Q: What is the target, and where does the binder sit on it?

A: The target is endoribonuclease YbeY. An 80-residue helical minibinder lies across a helix, several strands and neighbouring loops, a site rich in aromatic side chains with charged ones among them.

Q: The target sequence is MRIDITVDKEFKKSLSVPWLRAIARRILIAQCAEASSEVGIYITGQDKIRELNRVYRKKDCPTDVLSFSFFVKEASADATTHPDFPPALNGGINLGEVVISLPQAEIQAAEYGHSLKRELARLLIHGIMHLLGFDHEIEADAVIMEDRELQILKTLESELS

The starting binder is SESMHQKFQKRMLRAAKKVSKKDPELRALIDKYLAKKEVAEEELFEILYKLSKREFKKLKKRISPEDKIILRIFLYVMLR

A model of the two together, with the target as the first chain:
């Protein structure tokens, strides 16, 4: 299981990368992700996450977390239009990227009256569950997802204060 | 002023040029796109797709960790 974490320079002193990796690993294990799974986590500011949302999701609005799920939705005979580009470099399952705004997480932690660690864990659980195929669009799925997020968050509480 | 996305695209084109020294047609095409005020996403995608597997691996070694993440997102979105 490979967890690639990137933190913009201005935020490197604001969090522990080893802690964040440990949290992400526990989330993936709790969700029974494949041992060969790869995920990227990008900690950035509000300007960068908003630009990614605008360019790649066509939504020009502030956000706290953004997920880019990497999956092949169709086995098409037209895959021949795919040149010699190697999208899967490690031979494992690439789940995608989770992007988190640290300044927004700080605002929300203060607003909710809990630690930054707790808010980062909450956002990361949410982002990773989206990469694993959970969806909000159906009300029953949203309830299941929210309940699962709370279960996972509860198992992490010793790490969140 | 130039957006974060345009700056990213131009950084990728410059990196692609540095790893394509044996392909004068590709280098000329990169220079054509770099001369524009704005690079289209399809133009960057075209250049990256013309790189050999070895050249693409070299490109990734030349860019920041942040740009590796954005490049990965860019390529998967464009392939969809």

How are edits to it judged?

A: Structures and outcomes alike are computed, so every verdict comes from a prediction and none from an experiment. Each step edits the running best and is compared with it.

Q: If I69V were adopted, would it be worth keeping?

A: Yes, predicted binding improves greatly, and this becomes the running best. In the binder's fifth helix, Val69 meets the same target residues as Ile69: Thr6, Tyr42 and Glu97. The contacts alone don't explain the gain, though a side chain one carbon smaller may fit more easily against these strands.

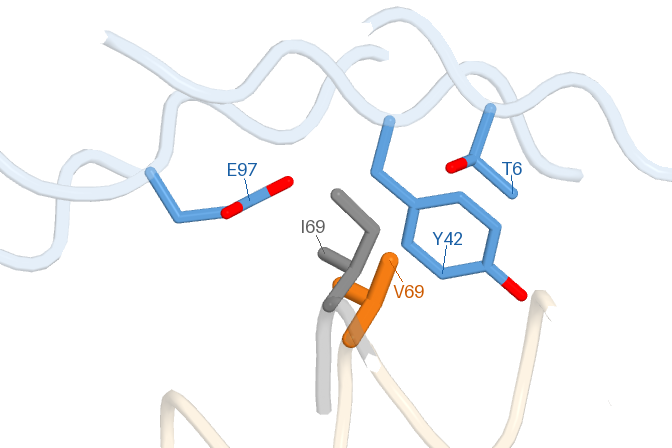
I69V beside Thr6, Tyr42 and Glu97, with the old side chain gray, the new one orange and the target's residues blue. These views use one predicted model apiece and draw its polar contacts as dashes; only those that persist from model to model count as bonds in the text.

Q: What happens to binding when the binder carries V69N?

A: It is predicted to deteriorate sharply, so Val69 stays. Valine rests against the target's Thr6, Tyr42 and Glu97, whereas with asparagine the binder cannot be placed reliably. A polar amide may be costly to bury here.

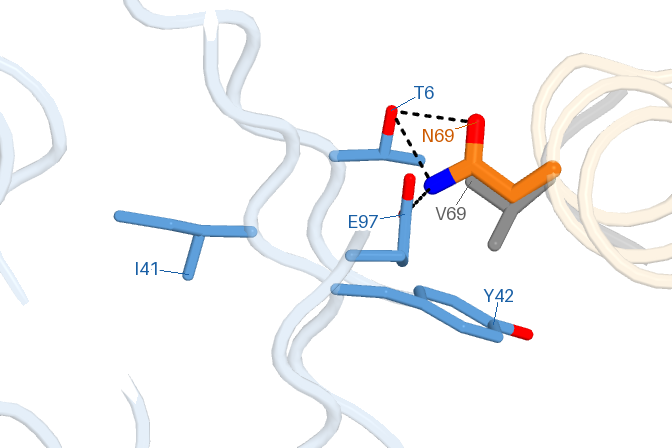
V69N with the target's Thr6, Ile41, Tyr42 and Glu97.

Q: If the running best acquired H5R, which way would binding move?

A: Far downward in the prediction, so the edit is dropped. His5, in the binder's first helix, lies against the target's Glu51 and Val55 and has a backbone hydrogen bond to Glu51. Arginine keeps only Val55, and the binder shifts. Its long side chain may fit poorly despite the opposite charge nearby.

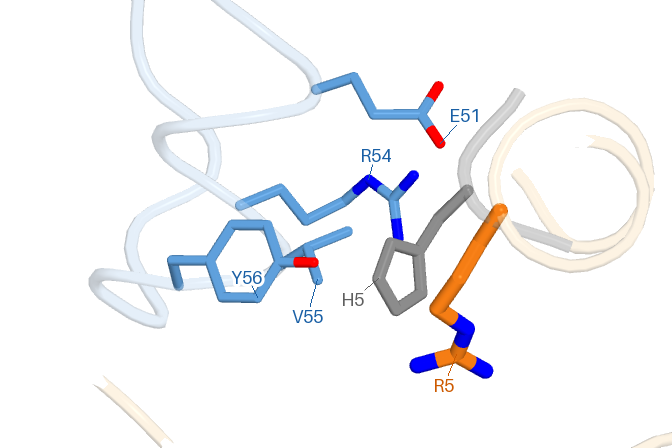
H5R with the target's Glu51, Arg54, Val55 and Tyr56.

Q: Would F56V be worth keeping?

A: Not especially; modelled binding barely changes, and Phe56 stays. This residue in the binder's fourth helix trades the target's Phe85 for Asp84. The binder shifts and its Tyr76 picks up Phe85, which may compensate for the lost ring.

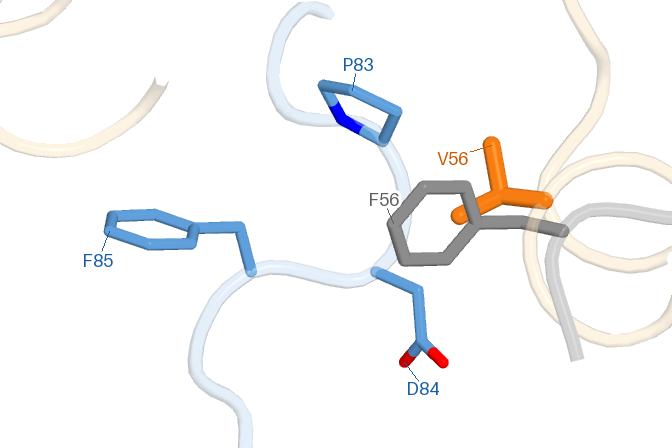
F56V with the target's Pro83, Asp84 and Phe85.

Q: What happens with S3N?

A: Binding is expected to stay level, and Ser3 remains. In this loop near the binder's start, both serine and asparagine only graze the target's Glu51 and Arg54, so there seems little to gain or lose.

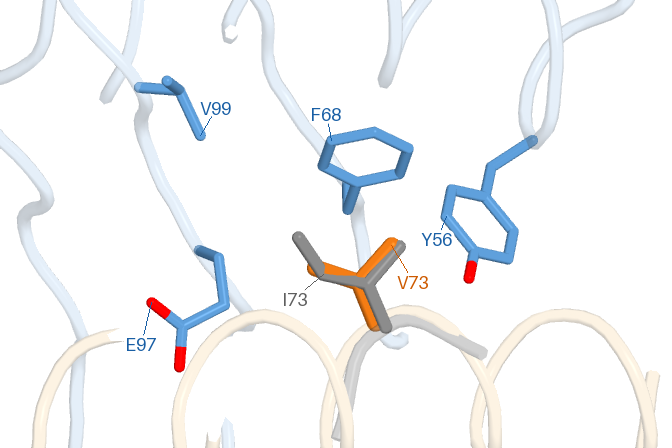
I73V with the target's Tyr56, Phe68, Glu97 and Val99.

Q: I73V belongs just before S3N in the order of steps, on the same running best. Which way would it move binding?

A: Steeply downward, by prediction, so Ile73 stays. In the binder's fifth helix, isoleucine reaches the target's Tyr56, Phe68 and Glu97. Valine keeps the two rings but loses Glu97, and a new hydrogen bond from binder His5 to Tyr56 doesn't make up for it. Unlike the peripheral position 3, this one seems sensitive to side-chain length.

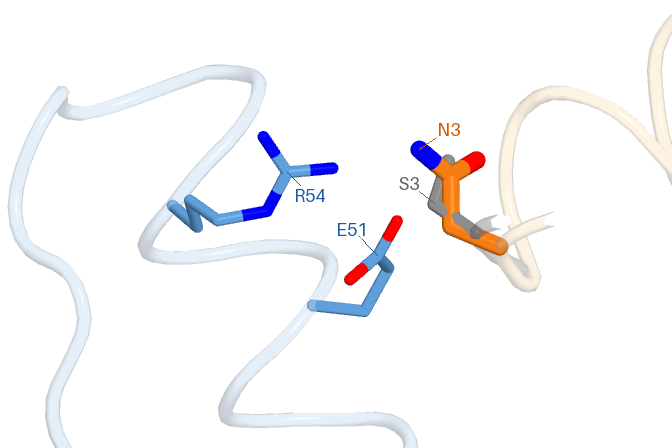
S3N with the target's Glu51 and Arg54.

Q: Would H5V be worth adopting?

A: Not especially; predicted binding hardly moves, and His5 stays. Valine loses the backbone hydrogen bond to the target's Glu51 but still touches Glu51 and Val55, and adds Tyr56. Elsewhere, binder Ser3 gains a hydrogen bond to Glu51 and binder Val77 reaches target Phe68, while binder Ile70 leaves target Leu52. The exchanges may roughly cancel.

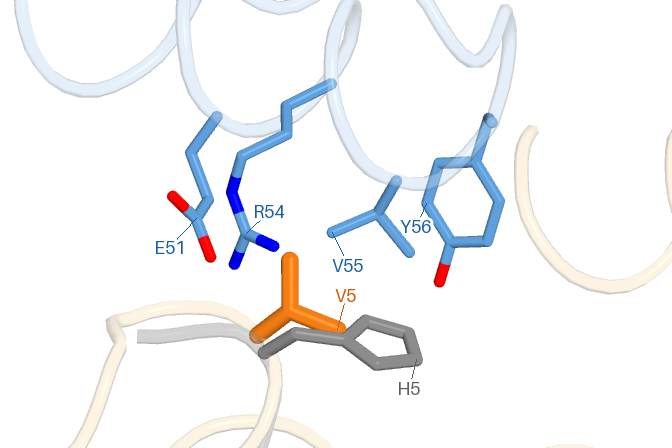
H5V with the target's Glu51, Arg54, Val55 and Tyr56.

Q: What happens when the binder carries V69A?

A: Computed binding improves, making this the running best. Alanine keeps the target's Thr6 and Tyr42 and lets go of Glu97. The binder's Lys53 now meets target Asp84, its Tyr76 meets Asn94, and its Ile70 moves from Leu52 to Lys48, though its Glu66 loses Tyr42. The smaller side chain may let the helix settle better.

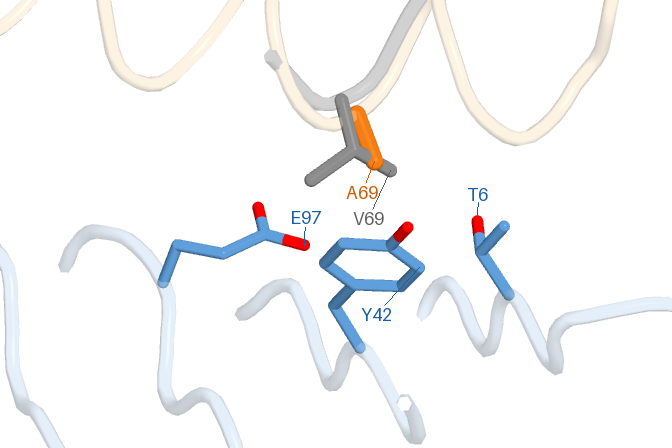
V69A with the target's Thr6, Tyr42 and Glu97.

Q: Which way would P65F take binding?

A: Downward, in the model, so Pro65 stays. Either residue only brushes the target's Thr6, so contacts don't explain the loss. Proline may suit the beginning of the binder's fifth helix.

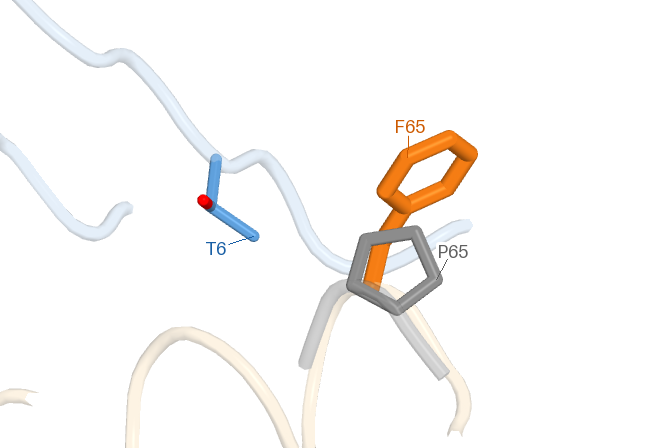
P65F with the target's Thr6.

Q: Would V77G be worth keeping?

A: No, predicted binding declines greatly. Val77, in the binder's fifth helix, nestles against the target's Tyr56 and Phe68, while glycine scarcely reaches Tyr56. Binder Lys53 also loses target Asp84, and binder Tyr76 loses target Gly96. Glycine probably leaves a gap by the rings and may loosen the helix.

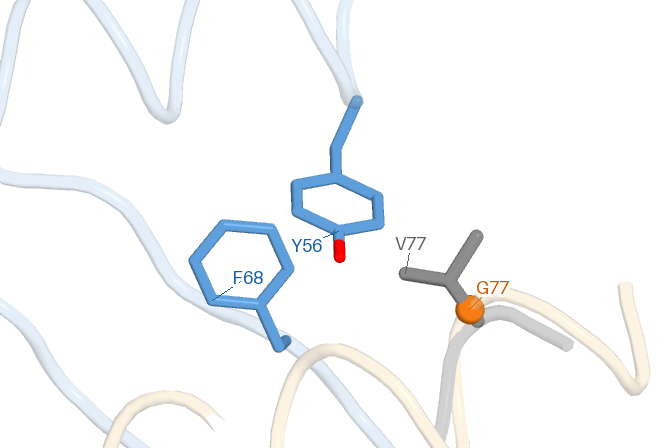
V77G with the target's Tyr56 and Phe68.

Q: What does H5W do to binding?

A: It is expected to deteriorate severely, and His5 stays. Histidine fits against the target's Glu51 and Val55, but tryptophan yields no trustworthy arrangement of the complex. Since valine is tolerated and arginine is not, excess size is a plausible cause.

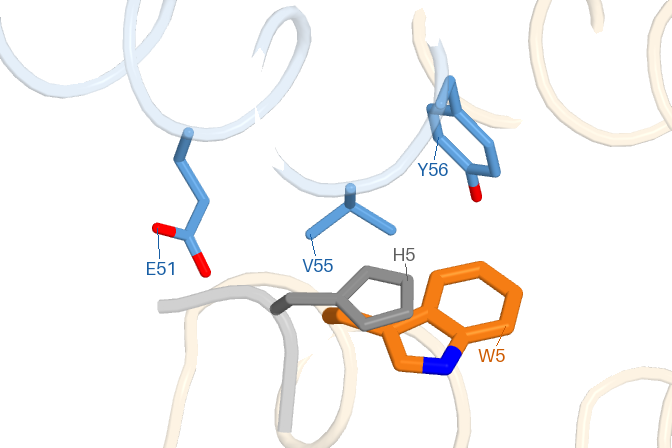
H5W with the target's Glu51, Val55 and Tyr56.

Q: If the running best acquired L79S, where would binding go?

A: Down, by prediction, so Leu79 stays. At the end of the binder's fifth helix, leucine leans on the target's Phe85 and Pro86. Serine only skims Phe71, Lys73 and Phe85, and the binder's Lys53 and Ile70 lose contacts too. It seems too small and polar to cover this hydrophobic stretch of loop.

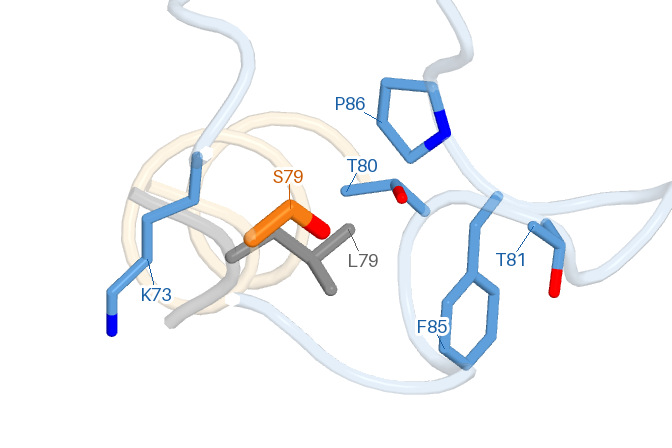
L79S with the target's Lys73, Thr80, Thr81, Phe85 and Pro86.

Q: Would F74D be worth adopting?

A: No, modelled binding falls a long way. Phe74, in the binder's fifth helix, has only slight contact with the target's Tyr56. Aspartate hydrogen bonds to that tyrosine, yet binder Tyr76 loses target Asn94 and Gly96. A charge among nonpolar groups may cost more than the bond returns, or the ring may support the binder's own fold.

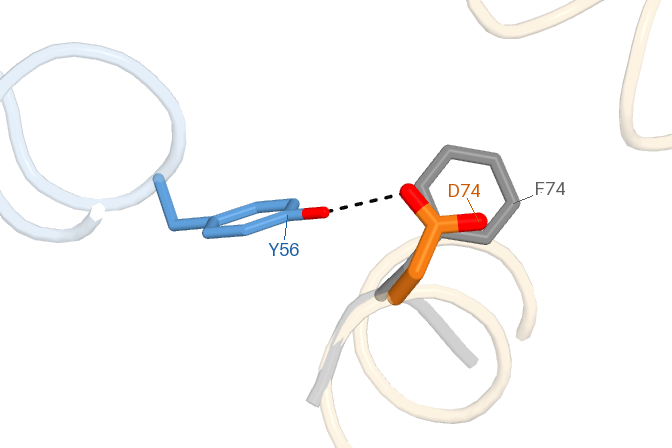
F74D with the target's Tyr56.

Q: What happens when the binder carries Y49K?

A: Predicted binding improves, and this becomes the running best. In the binder's third helix, Tyr49 touches the target's His82, whereas Lys49 lies against Phe85, perhaps using its long carbon chain on the ring. Binder Met4 gains a backbone hydrogen bond to target Glu51, while target Tyr56 gains contact with binder His5 and a hydrogen bond with binder Glu41. The benefit may therefore be spread across the interface.

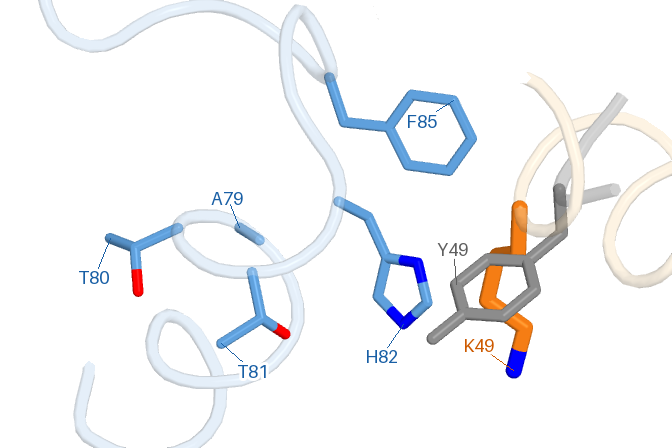
Y49K with the target's Ala79, Thr80, Thr81, His82 and Phe85.

Q: Which direction would binding take with P65S?

A: Downward, as computed, so Pro65 stays. Serine, like proline, hardly meets the target's Thr6, but the contacts just gained by the binder's Met4, His5 and Glu41 disappear. With both a large and a small replacement faring worse, proline's rigid backbone may be what matters.

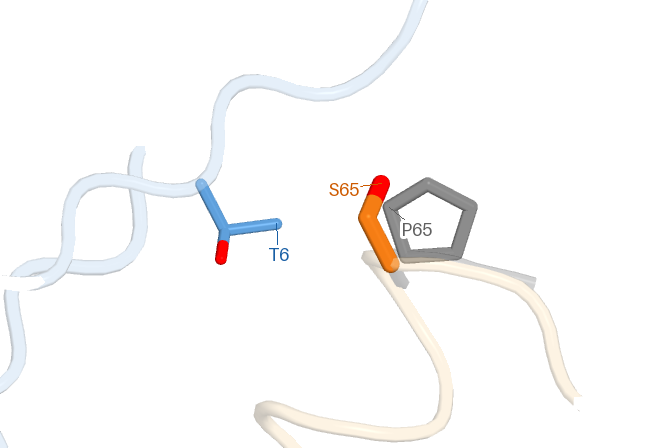
P65S with the target's Thr6.

Q: Would A69G be worth keeping?

A: No, predicted binding drops sharply. Alanine's methyl group sits on the target's Thr6 and Tyr42, while glycine only grazes Thr6 and Glu97. The hydrogen bonds from the binder's Met4 and Glu41 also vanish. This position seems to need a small nonpolar side chain, and glycine may weaken the helix as well.

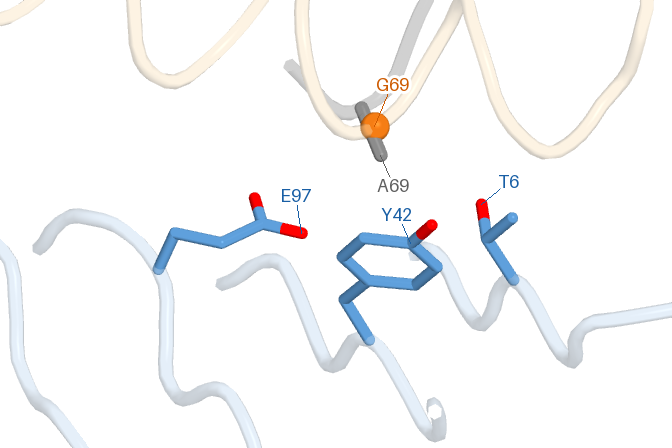
A69G with the target's Thr6, Tyr42 and Glu97.

Q: Which design is best overall?

A: The one carrying Y49K/I69A, with position 69 reached by way of valine. It is predicted to bind far better than the start, and its interface is modelled with confidence.

Its sequence is SESMHQKFQKRMLRAAKKVSKKDPELRALIDKYLAKKEVAEEELFEILKKLSKREFKKLKKRISPEDKAILRIFLYVMLR

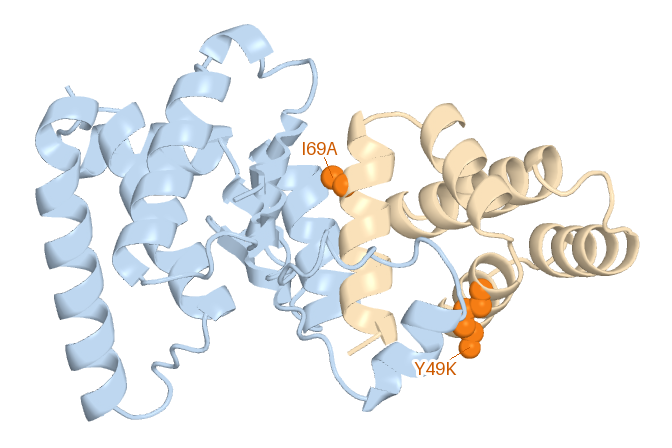
The whole final complex, with the target pale blue, the binder pale orange and the side chains changed by Y49K/I69A as orange spheres.

Q: So what does this target want from a binder?

A: The predictions favor a fifth helix with closely sized nonpolar side chains. Binder position 69 does best with alanine against the target's Thr6 and Tyr42. The binder's Ile73 and Val77 cover target Tyr56 and Phe68, and its Leu79 covers the loop around Pro86; the smaller replacements tried at all three fare worse. Binder Arg72 forms a salt bridge with target Glu97, and binder Tyr76 hydrogen bonds to target Asn94, though no edit tests either.

They also favor lysine over tyrosine at binder position 49, beside target Phe85, a modestly sized histidine or valine at 5, and keeping Pro65 and Phe74. Positions 3 and 56 tolerate the edits tried. They disfavor glycine at 69 or 77, arginine or tryptophan at 5, and small polar or charged residues at 69, 74 or 79, even when one adds a hydrogen bond.